# Changes to an antibody Fv at its interface with Gyc89Da

## The starting design

The starting design was an antibody Fv of 226 residues, with heavy and light variable domains, and it had no well-defined position on its target. That target was the soluble guanylate cyclase 89Da (Gyc89Da) of Drosophila melanogaster, represented by a sequence that may cover a single domain.

Target sequence: MYGMLYESVQHYVQEEYGVDIWRKVCHIIDCKHNSFKTHQIYPDKLMPDIAEALSACTGESFDFCMNFFGRCFVRFFSNFGYDKMIRSTGRYFCDFLQSIDNIHLIMRFTYPKMKSPSMQLTNMDDNGAVILYRSSRTGMSKYLIGQMTEVAREFYGLEIKAYVIESQNDISGGTAGPIKLTDGPLTVIVKYRLDFD

Starting design: VH: EVQLVESGGGLVQPGGSLRLSCAASGFTFSKYWMHWLRQVPGKGPVWVSRIYSDGTSKTYADSVRGRFTISRDNANNTLFLQMNSLRADDTALYFCARVYKGSWYFDYWGQGTPVTVSS VL: EIVLTQSPVTLSVSPGERVTLSCRASQSVDSYLAWYQQKLGQGPRLLIYKASTRATDIPARFSGSGSETEFTLTISSLQSEDFAVYYCQQYDYWPYTFGQGTKLEIK

All structures and binding effects described here were computed, and none is an experimental result. Residues are numbered sequentially along each chain, without an antibody numbering scheme, and binder residues are labelled heavy or light. Each candidate was made from, and compared with, the best design up to that point, called the template.

## The CDR3 loops and their neighbours

When heavy Gly102 to Ile, light Asp92 to Trp and light Tyr96 to Met were made in candidate 1, predicted binding stayed equally poor. These hydrophobic replacements left the Fv without a reliable placement, and the starting design remained the template.

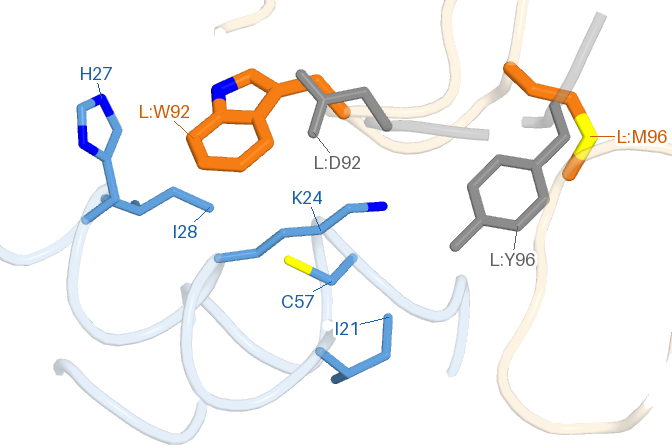
Light Asp92 to Trp and Tyr96 to Met are shown near target Ile21, Lys24, His27, Ile28 and Cys57, with old side chains gray, new ones orange and target residues blue. Dashes in these pictures mark polar contacts in a single prediction; the text follows the consensus of the predictions, so the two can differ.

With heavy Lys101 to His and light Tyr91 to Trp, Asp92 to Gln and Trp94 to Leu, candidate 2 was predicted to grip the target as poorly as the template. Its position was still uncertain, so no contacts could be interpreted, and the changes were dropped.

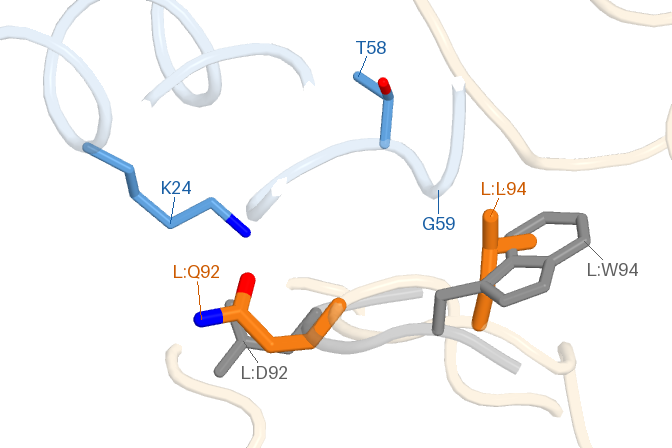
Light Trp94 to Leu and Asp92 to Gln are shown near target Lys24, Thr58 and Gly59, with the old binder superimposed on the new pose.

Once heavy Ser57 to Arg, Lys58 to Thr and Arg98 to Lys were combined with light Lys50 to Gly and Tyr91 to Trp, candidate 3 was expected to hold the target slightly more tightly. No settled binding mode emerged to explain the gain. It became the template.

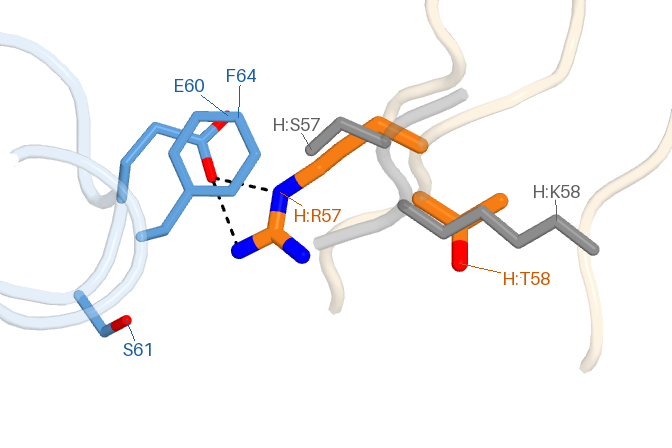
Heavy Ser57 to Arg and Lys58 to Thr are shown with target Glu60, Ser61 and Phe64.

In a word, the prediction for candidate 4, with heavy Gly102 to Ser and light Asp92 to Glu, Trp94 to Tyr and Tyr96 to Glu, was worse. Neither it nor the template could be placed reliably, leaving the cause unknown. It was set aside.

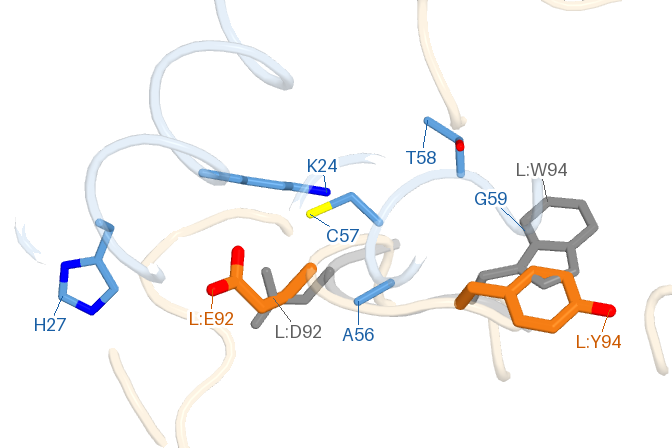
Light Trp94 to Tyr and Asp92 to Glu are shown with target Lys24, His27 and Ala56 through Gly59.

Candidate 5, with heavy Thr59 to Asn, Lys98 to Arg, Val99 to Ala and Ser103 to His, plus light Trp91 to Tyr, was predicted to outbind the template and replaced it. The Fv now adopted a defined position. Heavy Asn59 in CDR-H2 hydrogen-bonded to target Glu60, a natural pairing of amide and carboxylate, and the restored light Tyr91 in CDR-L3 bonded through its backbone to target Lys24. The changed CDR-H3 residues made no lasting contact, although they may have shaped the loop. No single change could be credited.

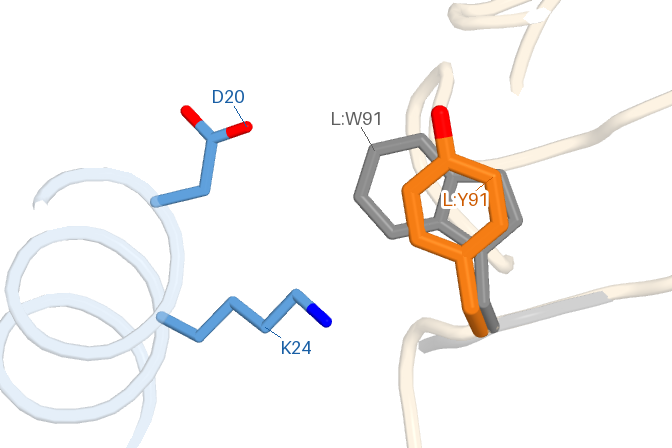
Light Trp91 to Tyr is shown with target Asp20 and Lys24.

When light Tyr96 to Ala was made alone in candidate 6, predicted binding fell sharply. This CDR-L3 tyrosine had hydrogen-bonded to the backbone of target Cys57, and with alanine the Fv lost its defined position. The hydroxyl, the ring that positions it, or both probably helped to anchor the interface. The tyrosine was kept.

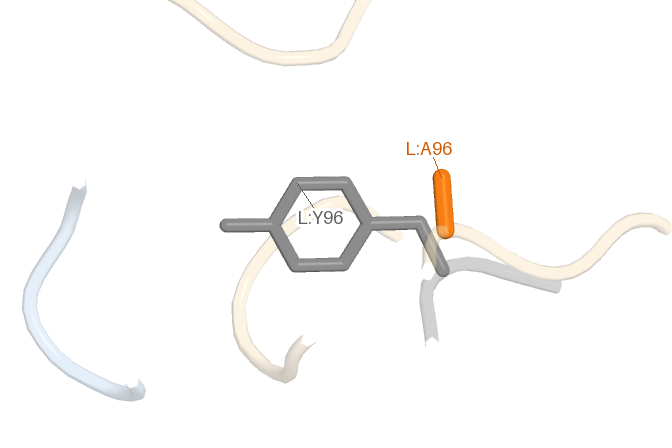
Light Tyr96 to Ala is shown with the old binder superimposed on the new pose and no target residue near enough to draw.

## CDR-L1 and CDR-H2

With heavy Ser53 to Thr, heavy Thr56 to Lys and light Asp30 to Glu, candidate 7 was predicted to grip better and became the template. Light Glu30 in CDR-L1, one methylene longer than aspartate, gained packing and a hydrogen bond with target His27. Light Tyr96 also gained a hydrogen bond to target Lys24. Neither CDR-H2 position engaged the target before or after.

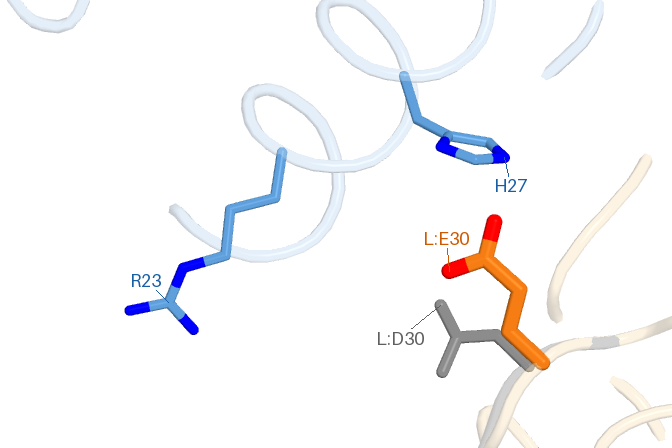
Light Asp30 to Glu is shown with target Arg23 and His27.

Once heavy Thr53 to Ser, heavy Ala99 to Val and light Glu30 to Asp were made, candidate 8 was expected to bind more tightly than the template. The contacts did not explain this: light residue 30 let go of target His27, light Tyr96 lost its bond to target Lys24, and neither changed heavy residue made steady contact. The lost interactions were apparently dispensable. This new template differed from candidate 5 only by heavy Lys56 and Val99.

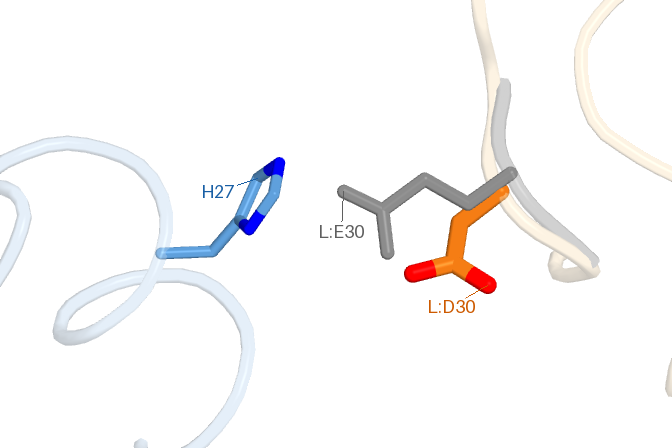
Light Glu30 to Asp is shown with target His27.

## The heavy-chain loops

For candidate 9, with heavy Tyr52 to Phe, Asn59 to His and Gly102 to Phe, the prediction could be summed up as neutral. Heavy Phe102 lay against target Glu15 through Gly18, a stretch that glycine had only grazed. Heavy His59 kept the bond to target Glu60, packed against it and bonded to the backbone of target Gly59. Light Asp92 gained a salt bridge to target Lys24, and light Tyr93 met target Ala56.

However, heavy Phe52, lacking a hydroxyl, lost the bond to target Glu60 and only brushed target Tyr17. Also lost were the salt bridge from heavy Arg50 to target Glu60 and the packing of heavy Lys101 and light Tyr32 against target Glu16 and Asp20, respectively. Gains and losses may have cancelled, and the template stood.

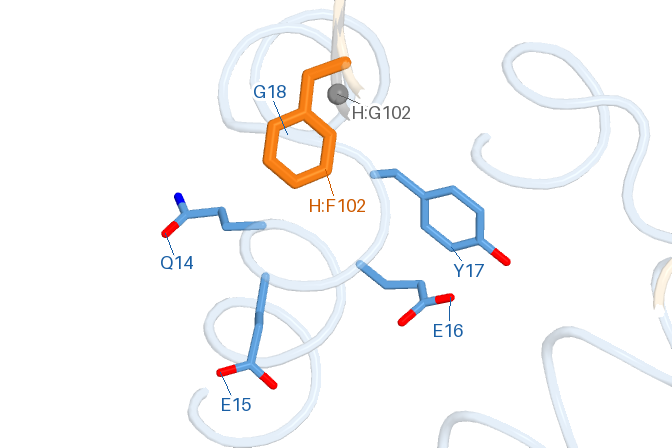
Heavy Gly102 to Phe is shown with target Gln14 through Gly18.

Candidate 10, with heavy His35 to Tyr and Asp54 to Ser, roughly matched the template in predicted binding and was not adopted. Neither position, in CDR-H1 and CDR-H2 respectively, engaged the target. Elsewhere, heavy Tyr52 hydrogen-bonded to target Tyr17, heavy Arg57 rested against target Glu60 and light Asp92 paired with target Lys24, without evident benefit.

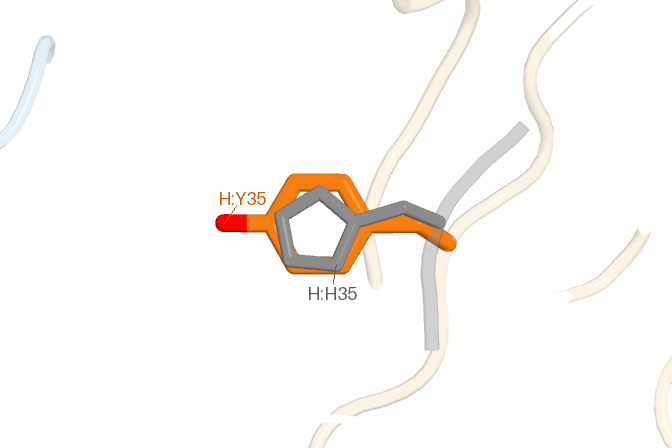
Heavy His35 to Tyr is shown with no target residue within drawing range.

When heavy Val99 to Ala, heavy Lys101 to Arg and light Arg54 to Lys were made in candidate 11, predicted binding went down. Heavy Lys101 in CDR-H3 had packed against target Glu16, whereas arginine, despite its equal charge, only skimmed target Glu15 and Glu16. The other changed positions made no steady contact, and light Tyr96 gained packing against target Cys57. Together with candidate 8, this suggested that heavy Val99 supported the loop better than alanine, although that change was never isolated. The template was retained.

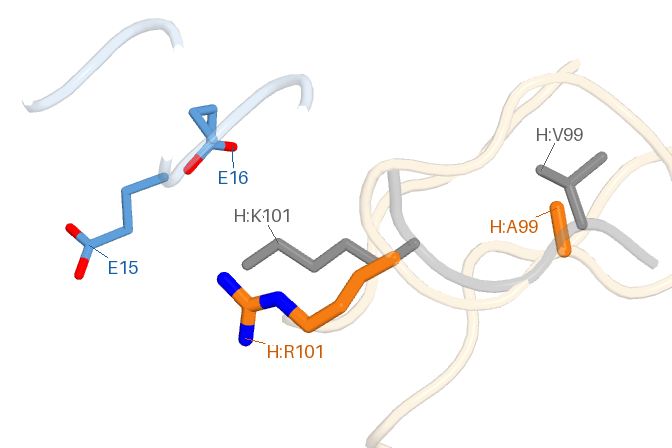
Heavy Lys101 to Arg and Val99 to Ala are shown with target Glu15 and Glu16.

With heavy Asp54 to Ser and light Gln89 to Leu, candidate 12 had about the same predicted grip and was not carried forward. Neither position contacted the target persistently, though light Asp92 gained a salt bridge to target Lys24 and light Tyr93 packed against target Ala56.

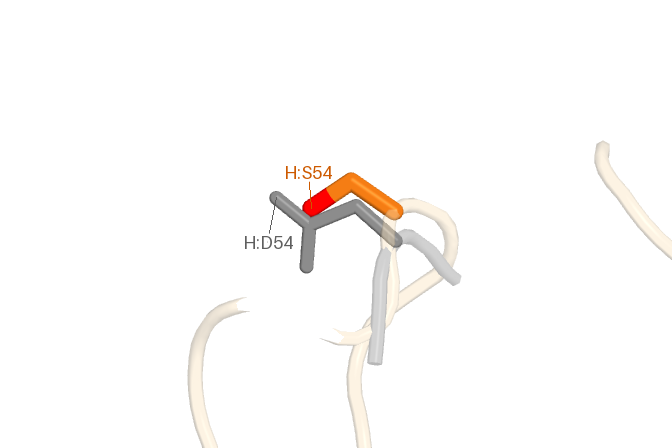
Heavy Asp54 to Ser is shown with no target residue close enough to include.

Once heavy Trp33 to Met, Arg50 to Ser and Lys101 to Arg were made, candidate 13 was expected to bind far more loosely and was discarded. It could no longer be placed reliably. In the template, heavy Arg50 in CDR-H2 formed a salt bridge with target Glu60 and a hydrogen bond to the backbone of target Thr58, a role that short, uncharged serine is unlikely to fill. Heavy Trp33 had brushed target Glu16 and Tyr17, and heavy Lys101 had leaned on target Glu16, so their replacement may also have contributed.

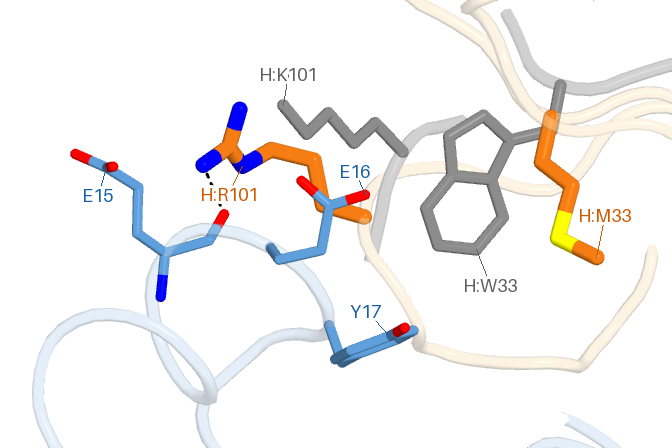
Heavy Lys101 to Arg and Trp33 to Met are shown with target Glu15, Glu16 and Tyr17.

## CDR-L2, CDR-L3 and CDR-H3

In a word, the prediction for candidate 14, with heavy Asp54 to Ser and Lys101 to Pro and light Gly50 to Lys, Gln89 to Leu and Tyr93 to Phe, was better. Where glycine had made no contact, the restored light Lys50 in CDR-L2 formed a salt bridge with target Asp20, although it lay near the like-charged target Arg23. Light Phe93 kept the tyrosine's packing against target Ile28 and added target Ala56, a nonpolar patch suited to its ring. Heavy Pro101 gave up the contact with target Glu16, while heavy Ser54 and light Leu89 made none. Those last two changes had been neutral in candidate 12, so the gain probably arose among the others. All five entered the template.

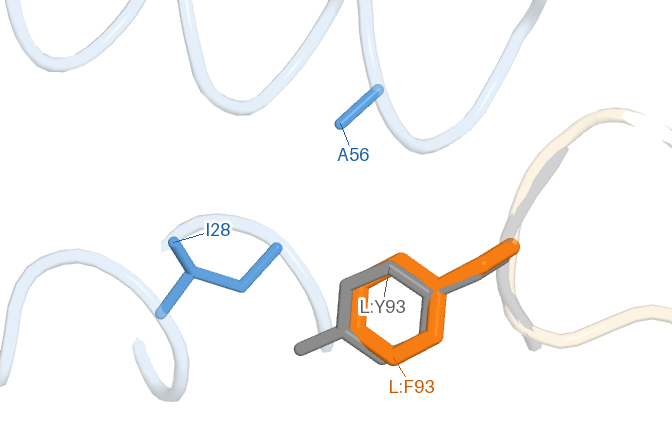
Light Tyr93 to Phe is shown with target Ile28 and Ala56.

Candidate 15, with heavy Pro101 to Lys and light Lys50 to Gly and Leu89 to Gln, was predicted to underperform the template and was dropped. Heavy Lys101 regained target Glu16, light residue 89 stayed out of contact, and the salt bridge to target Asp20 disappeared. That loss was a plausible cause. Light Lys50 to Gly had accompanied a slight gain in candidate 3, but among other changes and before the Fv had a defined position.

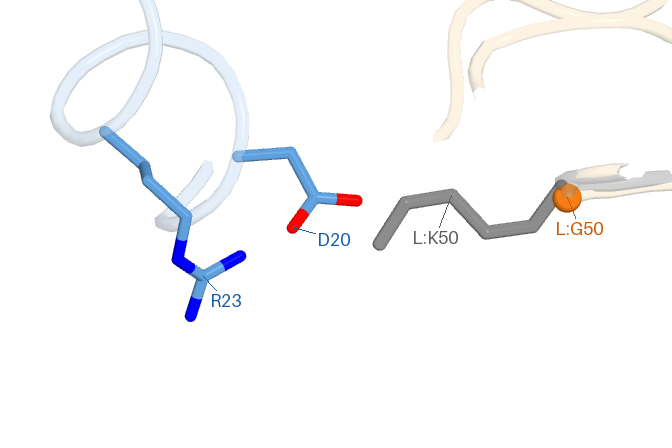
Light Lys50 to Gly is shown with target Asp20 and Arg23.

## CDR-H3 and CDR-H1

When heavy Tyr100 to Thr was made in candidate 16, predicted binding stayed about level. Neither side chain engaged the target, suggesting that this CDR-H3 position did not need a ring. The template kept its tyrosine.

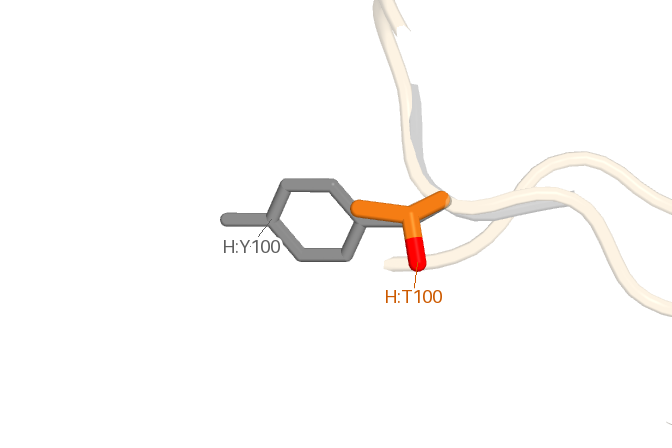
Heavy Tyr100 to Thr is shown with no target residue near enough to draw.

With heavy Lys31 to Ser, candidate 17 was predicted to grip slightly worse and was not adopted. This CDR-H1 position had no lasting target contact in either form, so the small decline went unexplained.

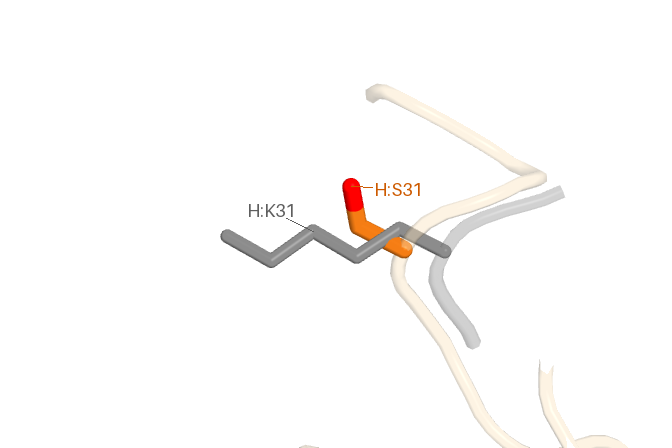
Heavy Lys31 to Ser is shown with no target residue within drawing range.

Once heavy Ser54 to Asp, Val99 to Thr and Pro101 to Lys were made, candidate 18 was expected to bind slightly more loosely. Yet heavy Lys101 packed against target Glu16, heavy Trp33 met target Tyr17, and heavy Arg57 gained a salt bridge to target Glu16 and a hydrogen bond to target Tyr17. Heavy residues 54 and 99 remained out of contact, so any cost there was presumably indirect. The template stood.

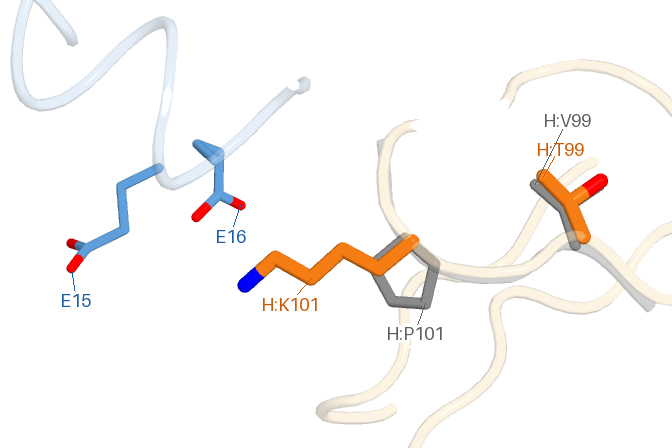
Heavy Pro101 to Lys and Val99 to Thr are shown with target Glu15 and Glu16.

For candidate 19, with heavy Lys31 to Ser, heavy Pro101 to Lys and light Leu89 to Phe, the prediction was, in brief, slightly better. Heavy Lys101 again rested against target Glu16, while the other positions made no steady contact. Because heavy Ser31 alone had been slightly unfavorable and heavy Lys101 had returned in weaker candidates, light Phe89 may have helped through packing within the Fv, though it was not tested alone. The changes were kept.

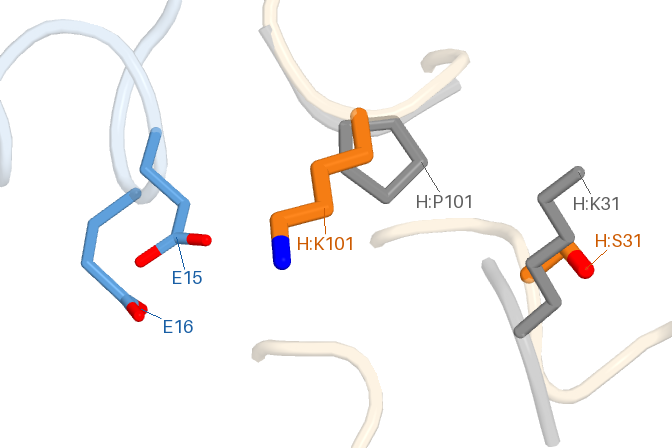
Heavy Pro101 to Lys and Lys31 to Ser are shown with target Glu15 and Glu16.

## The whole interface

Candidate 19 was the best design overall, with a confidently modelled interface and far better predicted binding than the starting design.

Final design: VH: EVQLVESGGGLVQPGGSLRLSCAASGFTFSSYWMHWLRQVPGKGPVWVSRIYSSGKRTNYADSVRGRFTISRDNANNTLFLQMNSLRADDTALYFCARVYKGHWYFDYWGQGTPVTVSS VL: EIVLTQSPVTLSVSPGERVTLSCRASQSVDSYLAWYQQKLGQGPRLLIYKASTRATDIPARFSGSGSETEFTLTISSLQSEDFAVYYCFQYDFWPYTFGQGTKLEIK

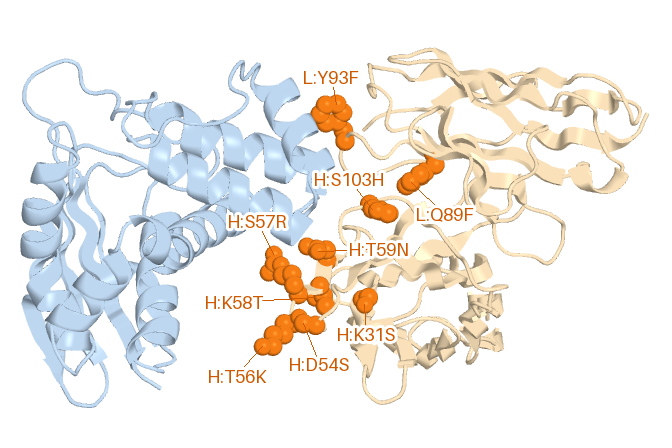
The whole final complex is shown with the target pale blue, the binder pale orange and side chains that differ from the start as orange spheres.

On the heavy chain, the predictions favored positive charges and hydrogen-bond donors around the target's loop residue Glu60. Heavy Arg50 and Arg57 supplied salt bridges, with the latter also lying against target Phe64, and heavy Tyr52 and Asn59 supplied hydrogen bonds. Heavy Trp104, never varied, set a large ring against target Tyr17, Ile21 and Thr58 and bonded to the backbone of target Tyr17. Heavy Lys101 met target Glu16, although proline was tolerated in its place.

On the light chain, they favored aromatic residues along the target's helices and a lysine at position 50 opposite target Asp20. Light Tyr32 covered target Asp20 and Lys24, the backbone of light Tyr91 bonded to target Lys24, and light Phe93 met target Ile28. Light Trp94 lay over target Thr58 and Gly59 and bonded backbone to backbone with target Ala56. Light Tyr96, bonded to the backbone of target Cys57, had the clearest support from an isolated change.

The predictions argued against truncating light Tyr96 and, less certainly because the changes were grouped, against removing heavy Arg50 or light Lys50 or placing arginine at heavy position 101. Extra contacts often brought no predicted gain, so they favored preserving the polar network at target Glu60 and the aromatic contacts beside it over simply enlarging the interface.